# Redesigning an antibody Fv against a copper chaperone

Our target was a copper chaperone from Gammaproteobacteria, possibly just one domain of the protein.

Target sequence: MLFTTTHPITRTMAADIVDAVHQYDPEAIVRAEFAGQNVLIDGDITVAQARAALVQAQCGPVELKDAGVPLHIQGGNTCCGQCS

The site took in a helical stretch from R11 to H22, a strand from I29 to A32, and nearby residues including T10, E27, F34 and Q58.

Starting Fv: VH: EVQLQESGPSLVKPSQTLSLTCSVTGDSVKFRMWSWIRKFPGNKLEYMGYIFQLDVTEYHPSLKSRISITRDTSKNQHYLQLSSVTTEDTATYYCANGNLEYWGEGTLVTVSA VL: DIVLTQSPATLSVTPGDSVSLSCRASQSVSNHLHWYQQKSHESPRLLIKYATTLISGIPSRFSGSGSGTDFTLSINSVETEDFGMYFCQQDYSSVTTFGGGTKLEIK

Binder residues are labelled HC (heavy chain) or LC (light chain) and numbered sequentially along each chain; unlabelled residues belong to the target. Every structure and binding effect here came from computation, not experiment.

## 1. LC H32→Q

We began in CDR-L1, where LC H32 rested against T10 and M13. With glutamine, computed binding went up, giving a new running best. The amide hydrogen-bonded to T10, which probably outweighed losing the M13 contact and LC D91's bond to T10.

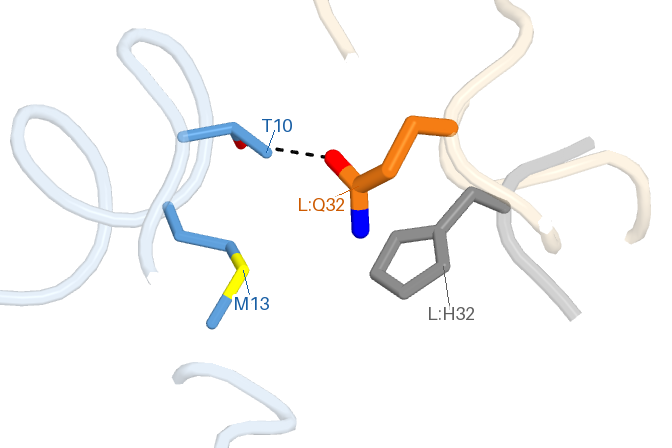
LC H32→Q beside T10 and M13, with the old side chain gray, the new one orange and target residues blue. These views use one predicted model apiece and draw its polar contacts as dashes; the discussion ignores those that don't recur across predictions.

## 2. LC S94→Y

LC S94, in CDR-L3, lay against F34. Tyrosine left computed binding about level and was not kept. Its ring met the same residue, apparently adding little.

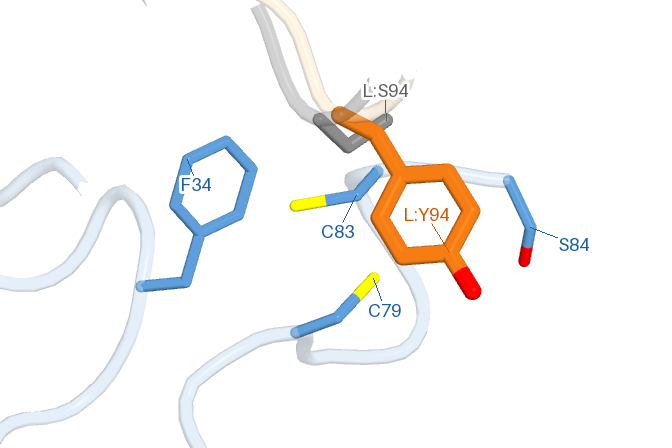
LC S94→Y with F34, C79, C83 and S84.

## 3. HC L54→F

In CDR-H2, HC L54 only grazed R31. The prediction was roughly a tie, so leucine stayed. Phenylalanine reached both I29 and R31, without evident benefit in this setting.

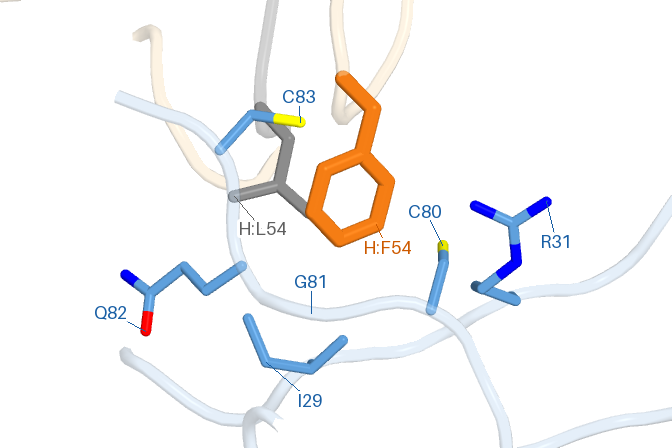
HC L54→F near I29 and R31.

## 4. LC Q32→F

LC Q32 held its hydrogen bond to T10. Phenylalanine came out behind in the prediction and was dropped. The ring covered T10 and M13, much as histidine had, but could not supply the bond, suggesting that polarity mattered more here than bulk.

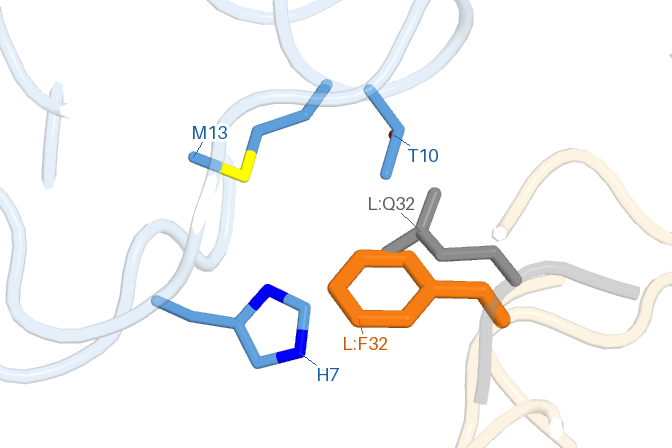
LC Q32→F with H7, T10 and M13.

## 5. HC R32→S / LC S94→D

HC R32, in CDR-H1, formed a salt bridge with D19, while LC S94 touched F34. Computed binding hardly moved, and neither mutation was kept. The serine merely brushed V18 and H22, and the aspartate skimmed F34. Perhaps the lost bridge was worth little, though the paired mutations could have masked each other.

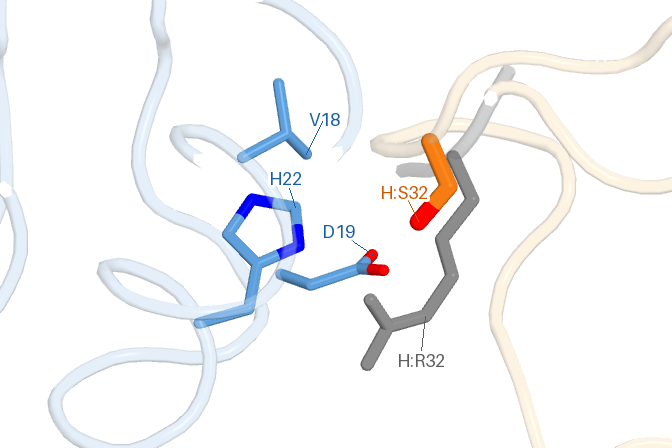
HC R32→S with V18, D19 and H22.

## 6. LC T96→I

LC T96, in CDR-L3, sat at the fringe of R11. Computed binding went down with isoleucine, so threonine remained. Isoleucine pressed against R11, but removed a hydroxyl that hydrogen-bonded to it in the starting model. That charged neighbor probably preferred a polar partner.

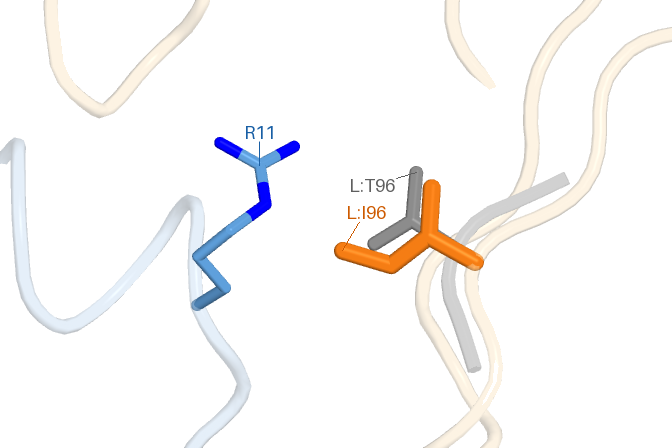
LC T96→I beside R11.

## 7. HC G98→D

The backbone of HC G98, in CDR-H3, hydrogen-bonded to R11. Aspartate came out behind in the prediction and was discarded. It leaned on A15, the backbone bond disappeared, and HC N99 lost its bond to D16. The loop may have had no room for this side chain.

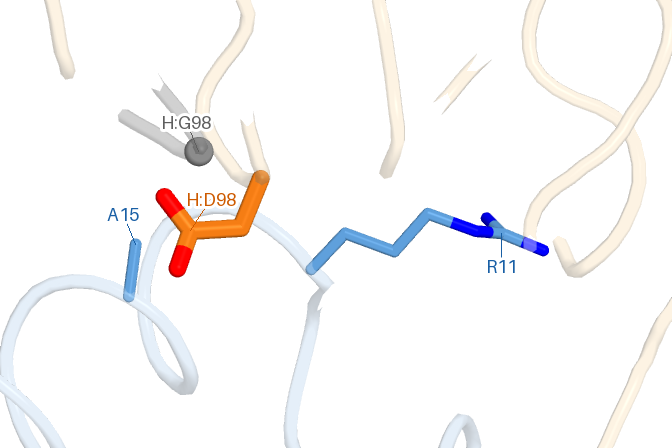
HC G98→D with R11 and A15.

## 8. HC F52→W / HC L54→F

In CDR-H2, HC F52 rested on V18 and HC L54 grazed R31. Computed binding went up, and both mutations entered the running best. Tryptophan spread across A14, V18, R31 and F34, while phenylalanine covered I29 and R31. Since HC L54→F alone had been neutral, the gain probably came from tryptophan or from the rings working together.

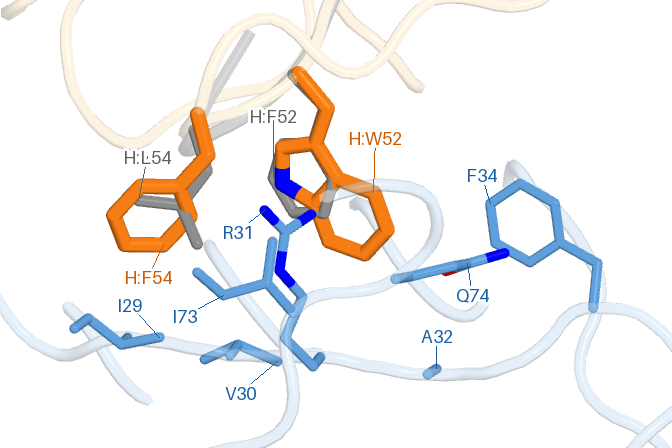
HC F52→W / HC L54→F beside I29 to A32 and F34.

## 9. LC D91→E

LC D91, in CDR-L3, made a salt bridge with R11 and hydrogen-bonded to T12's side chain and backbone. With glutamate, computed binding went down sharply, so aspartate stayed. Glutamate preserved those interactions and added others, leaving the drop unexplained by contacts. Its extra methylene may have strained a tight fit.

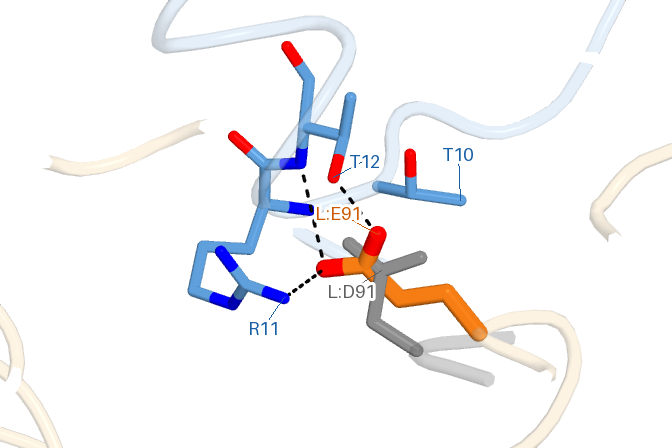
LC D91→E with T10, R11 and T12.

## 10. HC F31→L

HC F31, in CDR-H1, lay against H22 and E27. Leucine came out ahead in the prediction and joined the running best. It retained only the E27 contact, so the contacts offered no clear reason; a smaller side chain may have settled more easily.

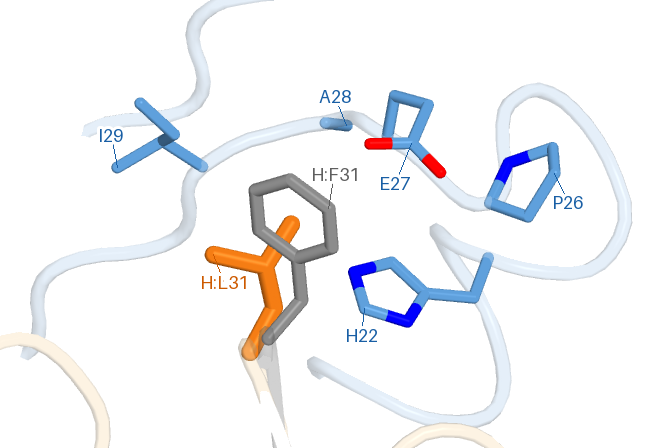
HC F31→L near H22, P26 and E27.

## 11. HC F54→L

HC F54 covered I29 and R31. Restoring leucine sent computed binding far down, and phenylalanine was retained. Leucine scarcely reached I29, and HC N99 and LC K49 lost contacts elsewhere. The ring, neutral in trial 3, seemed to matter once HC W52 and HC L31 were present.

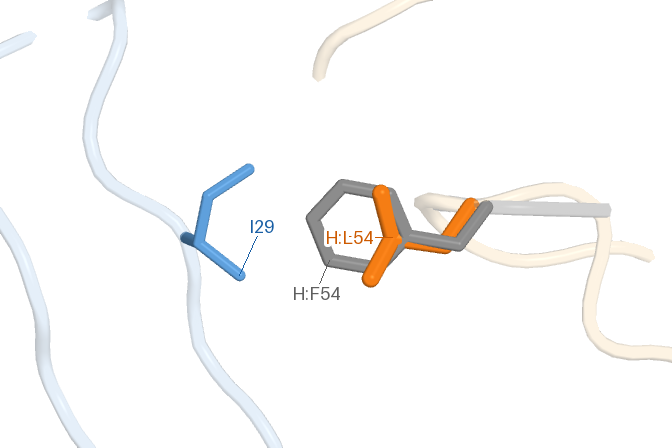
HC F54→L beside I29, with the old binder laid onto the new pose.

## 12. LC Y50→R / LC Y92→G

LC Y50, in CDR-L2, nestled against T12, M13 and Q58, hydrogen-bonding to D16 and the M13 backbone. LC Y92, in CDR-L3, just brushed T10. The pair came out far behind in the prediction and was dropped. Arginine formed a salt bridge with D16 and bonded to the A57 backbone, but gave up the ring's packing; glycine stayed marginal to T10. That lost packing was a plausible cause, although glycine could also have loosened its loop.

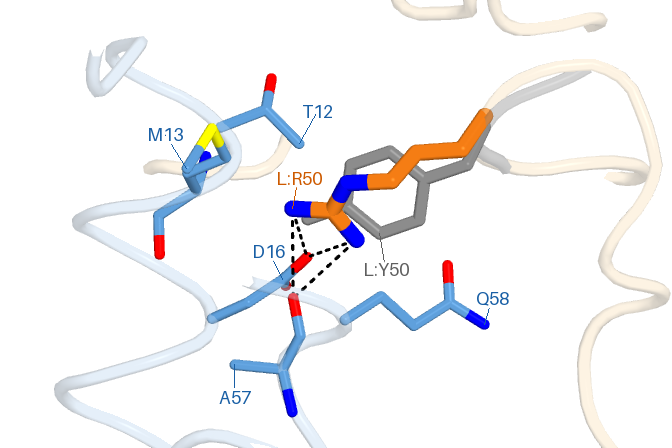
LC Y50→R with T12, M13, D16, A57 and Q58, the old binder laid onto the new pose.

## 13. HC R32→K

HC R32 now made a salt bridge with D19 and a hydrogen bond to H22. Computed binding went up with lysine, which was carried forward. It kept the bridge and lay along V18 and H22. Given the tie in trial 5, that fit may have counted for more than charge alone.

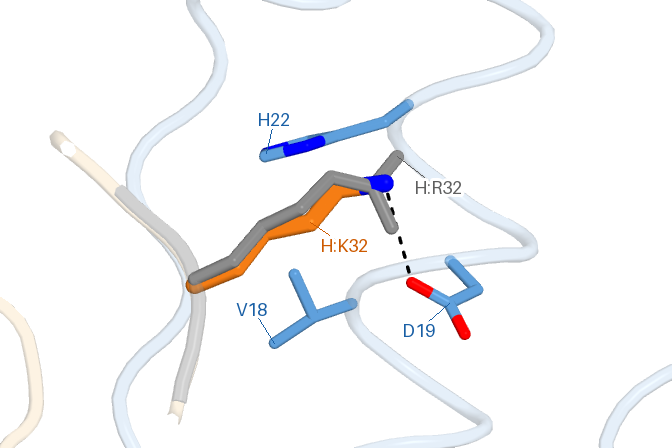
HC R32→K with V18, D19 and H22, the old binder laid onto the new pose.

## 14. HC K32→L / LC D91→S

HC K32 paired with D19 and touched V18 and H22; LC D91 engaged R11 and T12. Computed binding went down steeply, and both mutations were rejected. Leucine touched only H22, while serine kept just a bond to T12's side chain. Both salt bridges had vanished. Trials 5 and 9 made LC D91 the likelier source of the drop, though neither mutation was tested alone.

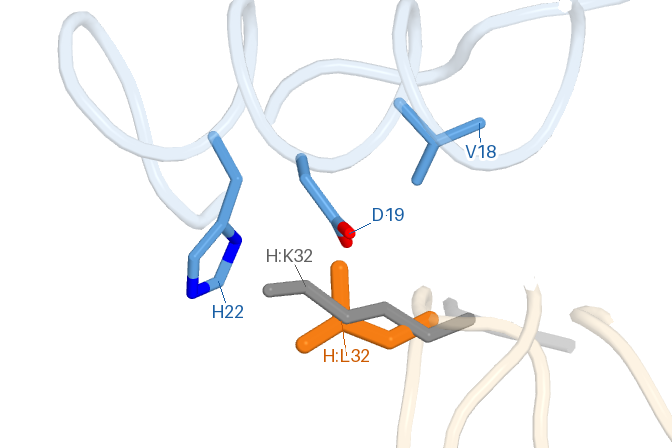
HC K32→L with V18, D19 and H22.

## 15. LC S94→T

By now, LC S94 had no lasting contact with the target. Threonine left computed binding essentially unchanged, so serine stayed. It found no stable partner either, consistent with a peripheral position.

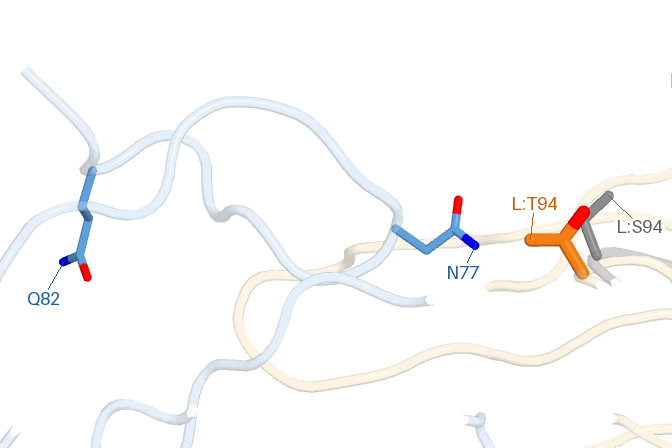
LC S94→T with N77 and Q82.

## What this target wants

The best design came from trial 13 and carried HC F31→L / HC R32→K / HC F52→W / HC L54→F / LC H32→Q. It came out far ahead of the start in the prediction, with a confidently modelled interface.

Final Fv: VH: EVQLQESGPSLVKPSQTLSLTCSVTGDSVKLKMWSWIRKFPGNKLEYMGYIWQFDVTEYHPSLKSRISITRDTSKNQHYLQLSSVTTEDTATYYCANGNLEYWGEGTLVTVSA VL: DIVLTQSPATLSVTPGDSVSLSCRASQSVSNQLHWYQQKSHESPRLLIKYATTLISGIPSRFSGSGSGTDFTLSINSVETEDFGMYFCQQDYSSVTTFGGGTKLEIK

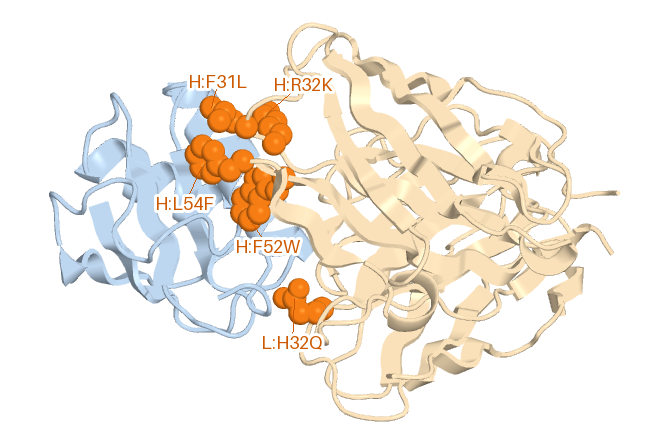
The final complex, with the target pale blue, the binder pale orange and side chains changed from the start as orange spheres.

Around T10 to T12, the predictions favored precisely sized polar partners: LC Q32 for T10, LC D91 for R11 and T12, and LC T96 and the HC G98 backbone for R11. Across V18, I29 and F34, they favored the aromatic pair HC W52 and HC F54. Near D19, H22 and E27, they preferred HC K32 and HC L31 to bulkier residues. LC Y50 appeared worth keeping beside M13, D16 and Q58, while LC S94 offered little to gain.

The predictions argued against hydrophobic replacements for LC Q32 or LC T96, aspartate in place of HC G98, lengthening LC D91, and shrinking HC F54 once its neighbors had changed.